# Reading an antibody interface with CheY, substitution by substitution

The target is the chemotaxis protein CheY from Pseudomonadota: MYRLMIVDDSMIIRNRISRTTEEQFSVVCMAKNGKEAIDLCKKYQPDIVTIDLTMPEMDGIETIPKLLEVHPSVQILVVSALNDEATGLEALELGASGFLTKPFTENGLLKALNEIVEFIEEED

The starting antibody Fv is: VH: QVQLVQSGAEVKKPGASVKVSCKAFGYGFTFVVIHWVRQAPGQGLEWVGWIFPEVGWTNYAQKFQGRVTMTRDTSISTAYMELSRLRSDDTAVYYCARLNTGNFRLDIWGQGTMVTVSS VL: DIQMTQSPSSVSASVGDRVTIACRASESVNDRLNWYQQRPGKAPQLLIYAASNLQSGVPSRFSGSGSGTDFTLTINSLQPEDFATYYCQQNSIKSSTFGGGTKLEIK

This is the structural model for those sequences.
Amino acid sequence: MYRLMIVDDSMIIRNRISRTTEEQFSVVCMAKNGKEAIDLCKKYQPDIVTIDLTMPEMDGIETIPKLLEVHPSVQILVVSALNDEATGLEALELGASGFLTKPFTENGLLKALNEIVEFIEEED
Amino acid sequence: QVQLVQSGAEVKKPGASVKVSCKAFGYGFTFVVIHWVRQAPGQGLEWVGWIFPEVGWTNYAQKFQGRVTMTRDTSISTAYMELSRLRSDDTAVYYCARLNTGNFRLDIWGQGTMVTVSS
Amino acid sequence: DIQMTQSPSSVSASVGDRVTIACRASESVNDRLNWYQQRPGKAPQLLIYAASNLQSGVPSRFSGSGSGTDFTLTINSLQPEDFATYYCQQNSIKSSTFGGGTKLEIK
């Protein structure tokens, strides 16, 4: 199973993503902010990270390039309520693999993650 | 098999519009940017723009701003490029290509659609 | 906008030769520089991405180098199928620019 890290400052959202994905992915860690995400990414080396952009302290835009520094092959799915096109485009420019807006359906989240898996498998 | 299949050749008069389609097969269409690139006969490659299908965001080359519209229908994994107020120098092969965001490369290309604009 | 200057515009070479093609950006593009091969009547095909990485399935006789503004595509020991046109491309989410192309012809 591919290894997933979930990064979101909302425990409700972290738990929802975890429950939605646990049959298809190994949820190896969860982080509530960008600093914690970097430390856990270094330790657990996940295949895929879901990350919210609007977190207090260290936001997702700042976090994305730091994740890629500690784990260059990680695939990053942005899952965010932020609908500002400029910020979403910046995340993609910094190396995010995809973008999914909140609110999301469980099928929409799984579809996005499976598209990333298909992409990983094309590269191997 | 991962591929992009484009609509057939078009012949148009100056002042008309053309809409080219690009259907994706074998990969998840919604979360992957599609670029459009054209090539006039005997000339080089020219970027037209891109669309991100999930949210419908677009970015157009300045030369085409105001004349090009990129859309998509995610239910049939299809992207569209429409170019209006056609001129004879819009005669070109129009390609769609998939962006691999890992390193910002165009790794899968459609076969191209010849658009001929003649009076 | 970023300008991409490609040289030479054409080169004649024989099978077995080594060919070098240059691409220069008007400002730094870091390593976001791709190379494409286009055979007559066909769509372009990706050869090199991020300046120096071979796309899957591309023969090892192709190599890329450079960073910032100056980049090079090298083809060692040309094969008959390598006679084509080659394009460099800077690509980002904000813009994309192709070089003018280099036509590689049989001598």

The site on CheY has a hydrophobic patch around Leu89, Leu92 and Phe99, bordered by Glu93, and an acidic helix carrying Glu115, Glu118, Glu122 and Glu123. Heavy CDR2 covers the patch with aromatic rings, heavy CDR1 and CDR3 reach the helix, and the light chain meets target Glu93.

Structures and outcomes alike are computed predictions, with no assay behind them. Each variant is compared with its parent, the best design so far. Numbering is sequential along each chain.

## Heavy CDR3 and the light-chain loops

Heavy Arg105→Asn with light Ile93→Lys is a probable impairment of predicted binding, and a large one. In the parent, heavy Arg105 forms a salt bridge with target Glu123, while light Ile93 lies against target Leu89, Leu92 and Glu93. The variant cannot be placed reliably on CheY. Losing a charge pair and putting a charge beside leucines could both be costly, but their effects cannot be separated here. Neither is kept.

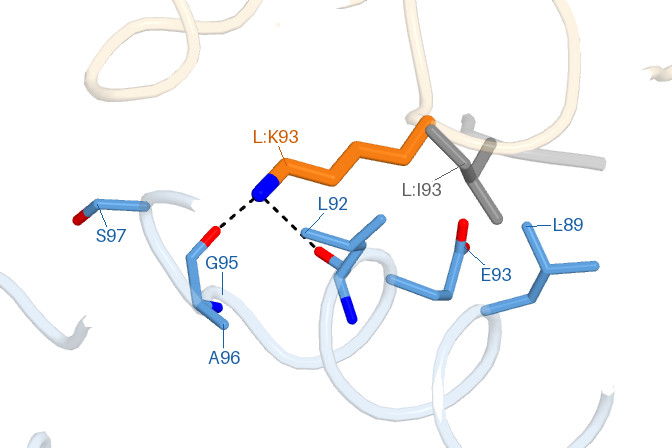
Light Ile93→Lys near target Leu89, Leu92 and Glu93, with the old side chain gray, the new one orange and target residues blue. Each close-up shows one of several predicted models, with close polar atoms joined by dashes; the text follows the consensus of the predictions, so the two can differ.

Heavy Phe104→Asn likely disfavors complex formation in the model. The parent's CDR3 ring rests on target Leu92 and Glu93, and with asparagine no dependable binding geometry emerges. A small amide probably cannot cover the nonpolar surface that the ring does, so phenylalanine stays.

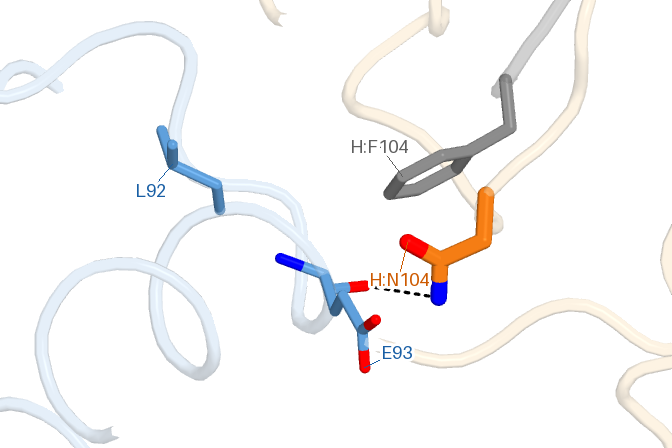
Heavy Phe104→Asn beside target Leu92 and Glu93.

Light Arg32→Ser is predicted to be strongly unfavorable for binding. This CDR1 arginine holds target Glu93 through both a salt bridge and a hydrogen bond to its backbone. The variant's placement is uncertain, but serine lacks the charge and presumably the reach to do that job. The starting design remains the parent.

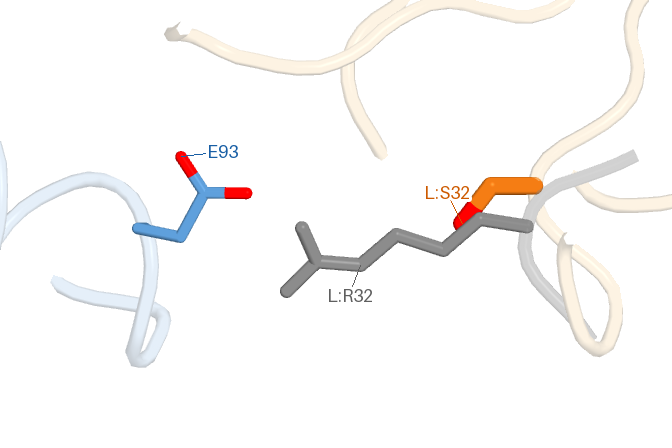
Light Arg32→Ser beside target Glu93.

## Heavy CDR1 and CDR2 around target Phe99

Upon heavy Phe31→Gln, the modelled complex forms far more readily. The CDR1 phenylalanine sits against target Leu100, Ala112 and Glu115. Glutamine trades the Leu100 contact for target Gly98, keeps the backbone hydrogen bond to Glu115, and adds a hydrogen bond to the backbone of target Phe99. Next door, heavy Thr30 switches its hydrogen bonding from target Lys111 to Glu115.

My reading is that this target strand offers a backbone group that an amide can satisfy and a phenyl ring cannot. This variant becomes the parent.

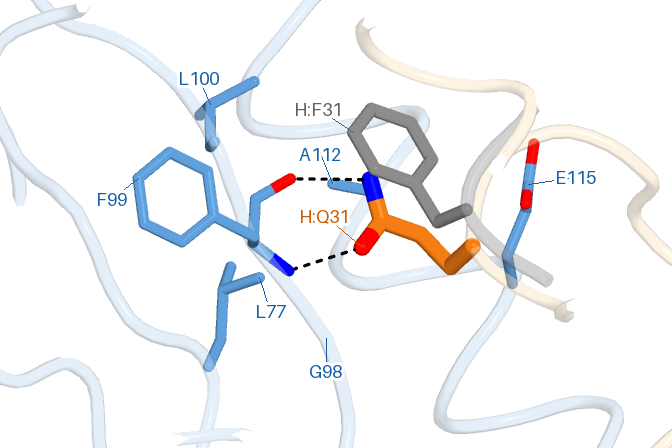
Heavy Phe31→Gln among target Gly98, Phe99, Leu100, Ala112 and Glu115.

On this prediction, heavy Phe52→Lys would make binding much weaker. The parent has this CDR2 ring against target Phe99, whereas the lysine variant finds no convincing position. Replacing an aromatic contact with a flexible, charged side chain probably suits this greasy patch poorly, and the substitution is dropped.

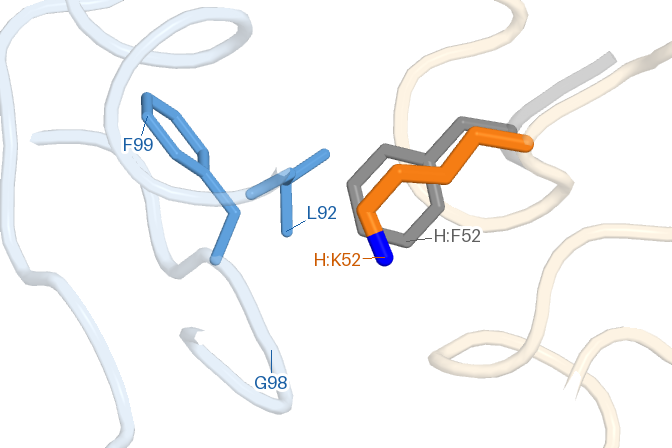
Heavy Phe52→Lys near target Leu92, Gly98 and Phe99.

Heavy Glu54→Leu comes out as a probable impairment of computed binding. Glutamate only grazes target Phe99 and Leu100. Leucine settles against Phe99, as do heavy Gln31 and Val55, and heavy Trp57 picks up target Asp84. However, heavy Thr30 and Gln31 lose their backbone hydrogen bonds to target Glu115, and Gln31 leaves target Ala112. The extra packing seems to cost CDR1 some of its hold on the helix, so glutamate stays.

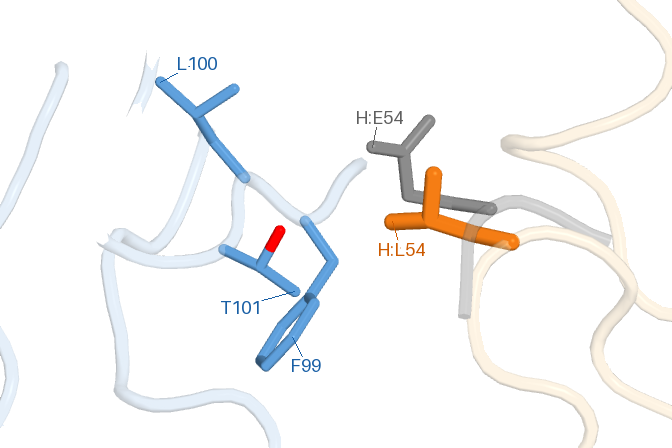
Heavy Glu54→Leu beside target Phe99, Leu100 and Thr101.

Heavy Val55→Asn likely disfavors formation of the predicted complex. Valine brushes target Phe99 and Thr101, while asparagine brushes only Phe99, and heavy Gln31 loses its contact with target Gly98. These small changes do not clearly explain the result, though a nonpolar residue may suit the rim of the patch better. Valine is retained.

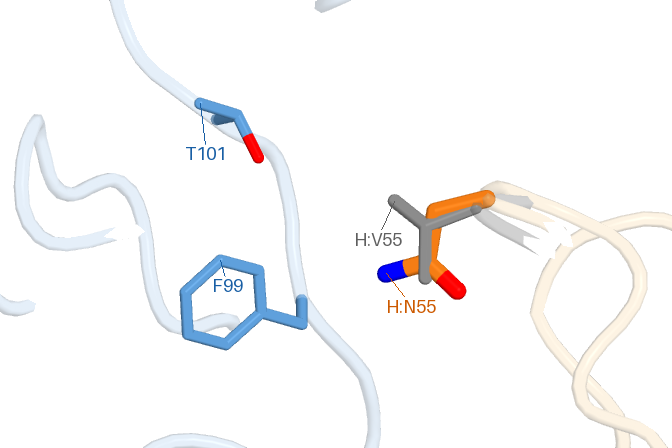
Heavy Val55→Asn beside target Phe99 and Thr101.

## Light CDR3 and heavy CDR2 near target Leu92

Light Ile93→Arg is computed to be highly unfavorable for binding. In the current parent, isoleucine contacts target Leu92 and Glu93 and makes a backbone hydrogen bond to the latter. Arginine might look like a partner for that glutamate, but the variant yields no trustworthy arrangement. Light Arg32 already pairs with it, so another positive charge may add little while spoiling the packing. The parent stands.

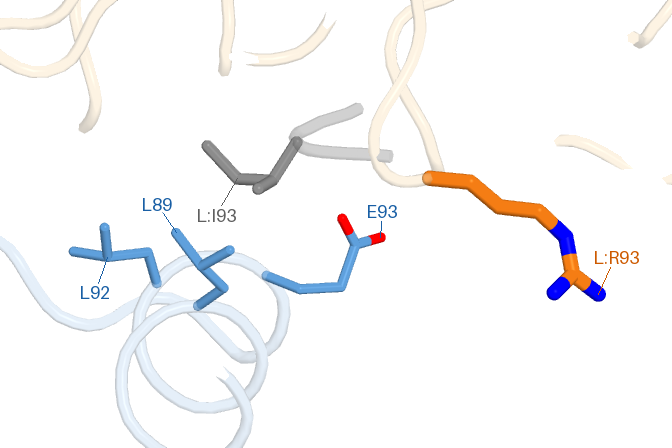
Light Ile93→Arg, laid onto the parent's pose, with target Leu89, Leu92 and Glu93.

Upon light Ile93→Asn, the complex is expected to form far less readily. The same isoleucine contacts are at stake, and again the antibody cannot be positioned with confidence. Asparagine is neutral and fairly small, so excess charge or length cannot be the whole problem here. A need for nonpolar packing fits the asparagine, arginine and lysine variants alike. Isoleucine stays.

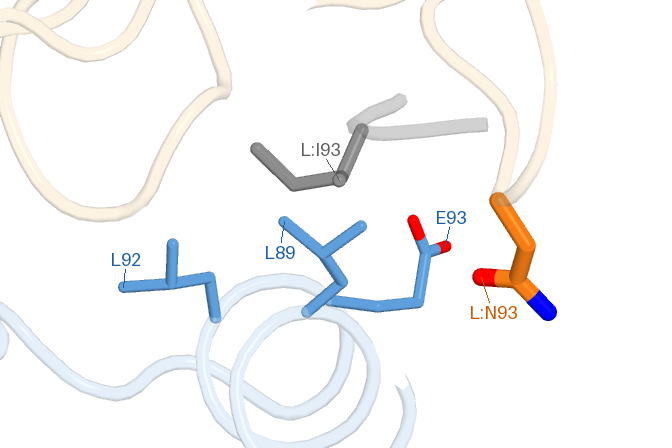
Light Ile93→Asn, laid onto the parent's pose, with target Leu89, Leu92 and Glu93.

On this prediction, heavy Phe52→Tyr would make binding weaker. Tyrosine keeps the contact with target Phe99, hydrogen-bonds to its backbone and reaches target Leu92, while heavy Gln31 loses target Gly98. The contacts alone do not explain the decline. Perhaps the hydroxyl is costly to bury or disturbs the glutamine on the same stretch of backbone. Phenylalanine is kept.

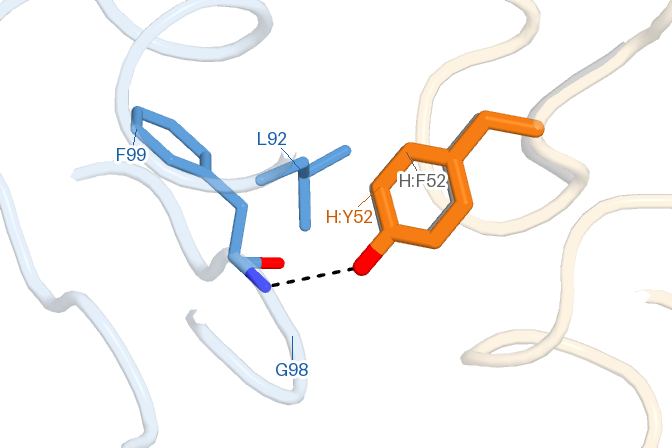
Heavy Phe52→Tyr near target Leu92, Gly98 and Phe99.

## Heavy CDR1 along the acidic helix

Heavy Gly28→His with light Arg32→Ser is a probable severe impairment of modelled binding. The parent's glycine makes a backbone hydrogen bond to target Glu118, and its light-chain arginine holds target Glu93. The variant's contacts are too uncertain to read. Since the serine substitution alone does great harm in the starting design, it could account for this result, leaving the histidine unjudged. Neither carries forward.

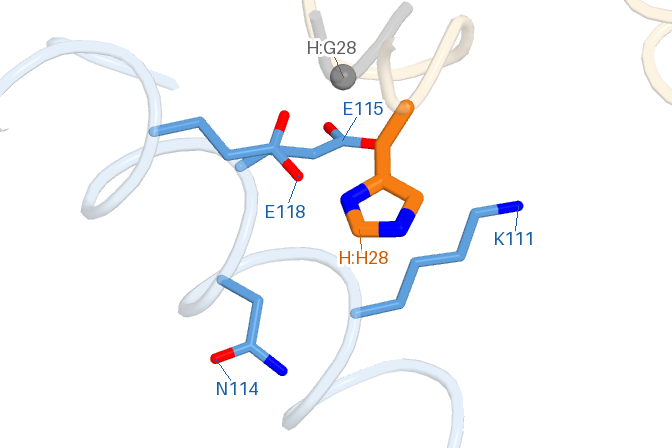
Heavy Gly28→His near target Lys111, Asn114, Glu115 and Glu118.

Heavy Thr30→His likely favors complex formation in the model. Threonine hydrogen-bonds to target Glu115 through both backbone and side chain. Histidine preserves that bonding and also lies against target Lys111 and Glu115. The ring apparently adds contact surface without sacrificing the polar interactions, and this variant becomes the parent.

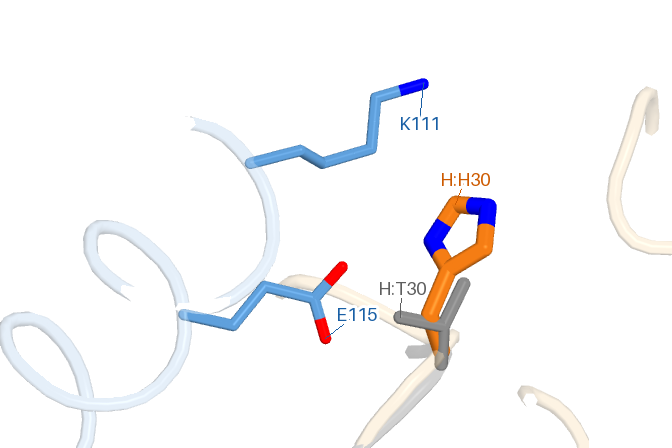
Heavy Thr30→His beside target Lys111 and Glu115.

Heavy Gly28→Ser with heavy Phe52→Leu is predicted to be very unfavorable for binding. Serine keeps the backbone hydrogen bond to target Glu118, adds one from its side chain and touches target Glu115. Leucine only skims target Leu92, where phenylalanine covers Leu92, Gly98 and Phe99. Heavy His30 also loses its packing and side-chain hydrogen bond with target Glu115, although heavy Trp57 gains target Asp84. I suspect the missing ring, but neither substitution is tested alone. Both are dropped.

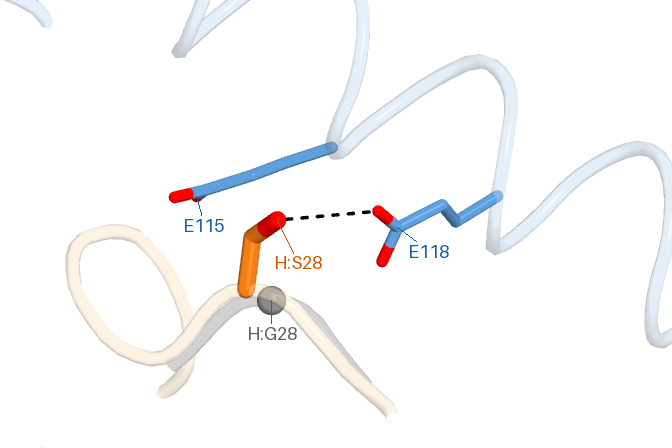
Heavy Gly28→Ser beside target Glu115 and Glu118.

## The loops around target Phe119

Upon heavy Gly102→Arg, the predicted complex forms more readily. This CDR3 glycine has no consistent contact with CheY, whereas arginine lies against target Phe119. Heavy Asn100 also gains contact with that ring as heavy Val32 loses it. No new salt bridge appears, so the benefit may come from a long side chain reaching surface that glycine cannot. This is the new parent.

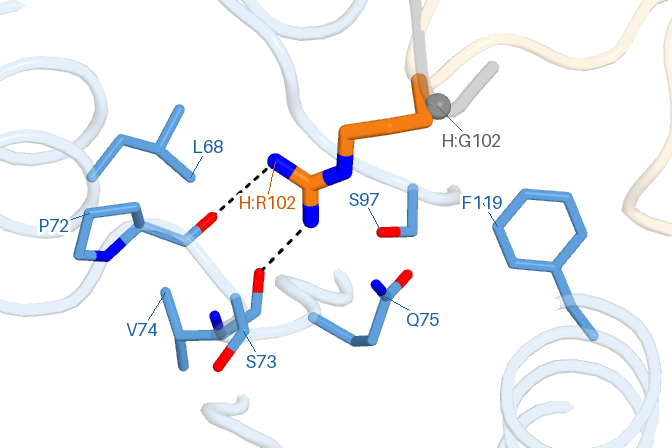
Heavy Gly102→Arg near target Pro72, Val74, Ser97 and Phe119.

On this prediction, heavy Val32→Arg with light Ile93→Leu would make binding stronger. Valine makes no lasting target contact in the parent, while the new arginine rests on target Phe119 and forms a salt bridge with target Glu122. Heavy Asn100 gives up its contact with that ring. Light Leu93 keeps isoleucine's interactions with target Leu92 and Glu93 but loses Leu89. The salt bridge is a plausible contributor, though the credit belongs to the pair, and both are kept.

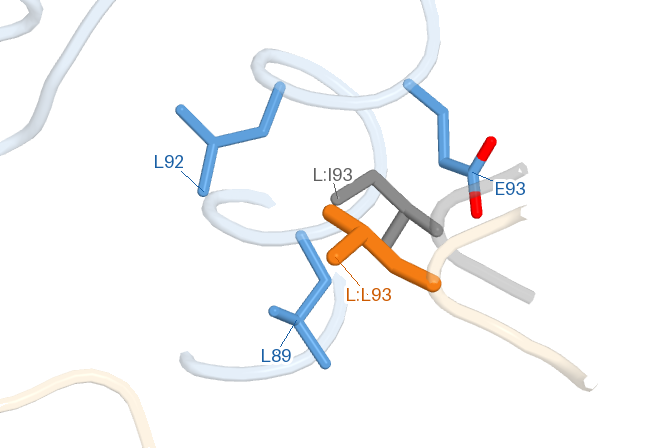
Light Ile93→Leu beside target Leu89, Leu92 and Glu93.

## The interface as a whole

That last variant is the best overall, ranking far above the start with a confidently predicted interface. It carries heavy Thr30→His, Phe31→Gln, Val32→Arg and Gly102→Arg, plus light Ile93→Leu. In this model, heavy Arg102 hydrogen-bonds to the backbone of target Pro72 and Val74, leaving target Phe119 to heavy Arg32.

Its sequence is: VH: QVQLVQSGAEVKKPGASVKVSCKAFGYGFHQRVIHWVRQAPGQGLEWVGWIFPEVGWTNYAQKFQGRVTMTRDTSISTAYMELSRLRSDDTAVYYCARLNTRNFRLDIWGQGTMVTVSS VL: DIQMTQSPSSVSASVGDRVTIACRASESVNDRLNWYQQRPGKAPQLLIYAASNLQSGVPSRFSGSGSGTDFTLTINSLQPEDFATYYCQQNSLKSSTFGGGTKLEIK

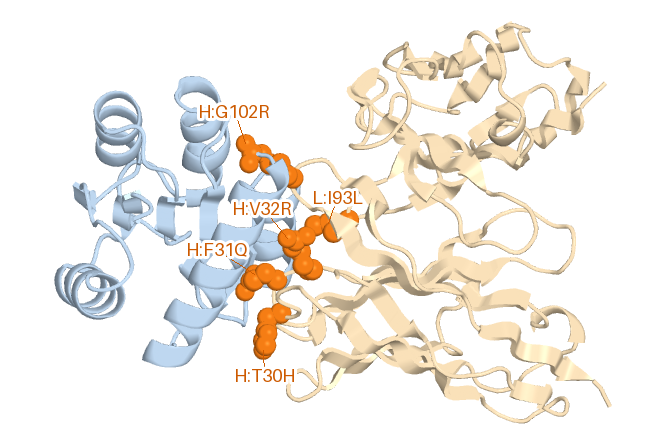
The whole final complex, with CheY pale blue, the antibody pale orange and side chains that differ from the start as orange spheres.

The predictions favor nonpolar cover for CheY's patch around Leu89, Leu92 and Phe99. That means phenylalanine at heavy 52 and 104, valine at heavy 55, and isoleucine or leucine at light 93. Heavy Trp50 and Trp57 also cover this patch, although no variant tests them.

Around the patch, they favor polar side chains long enough to reach a partner: heavy Gln31 for the backbone of target Phe99, heavy His30 for target Glu115, light Arg32 for target Glu93, and heavy Arg102 for the neighboring target loop. Heavy Arg32, Arg98 and Arg105 pair with target Glu122 or Glu123, though their separate contributions are unresolved.

They argue against charged or polar residues on the hydrophobic patch, even tyrosine at heavy 52, and against cutting light Arg32 back to serine. Be wary, too, of added packing that costs heavy CDR1 its hydrogen bonds to target Glu115.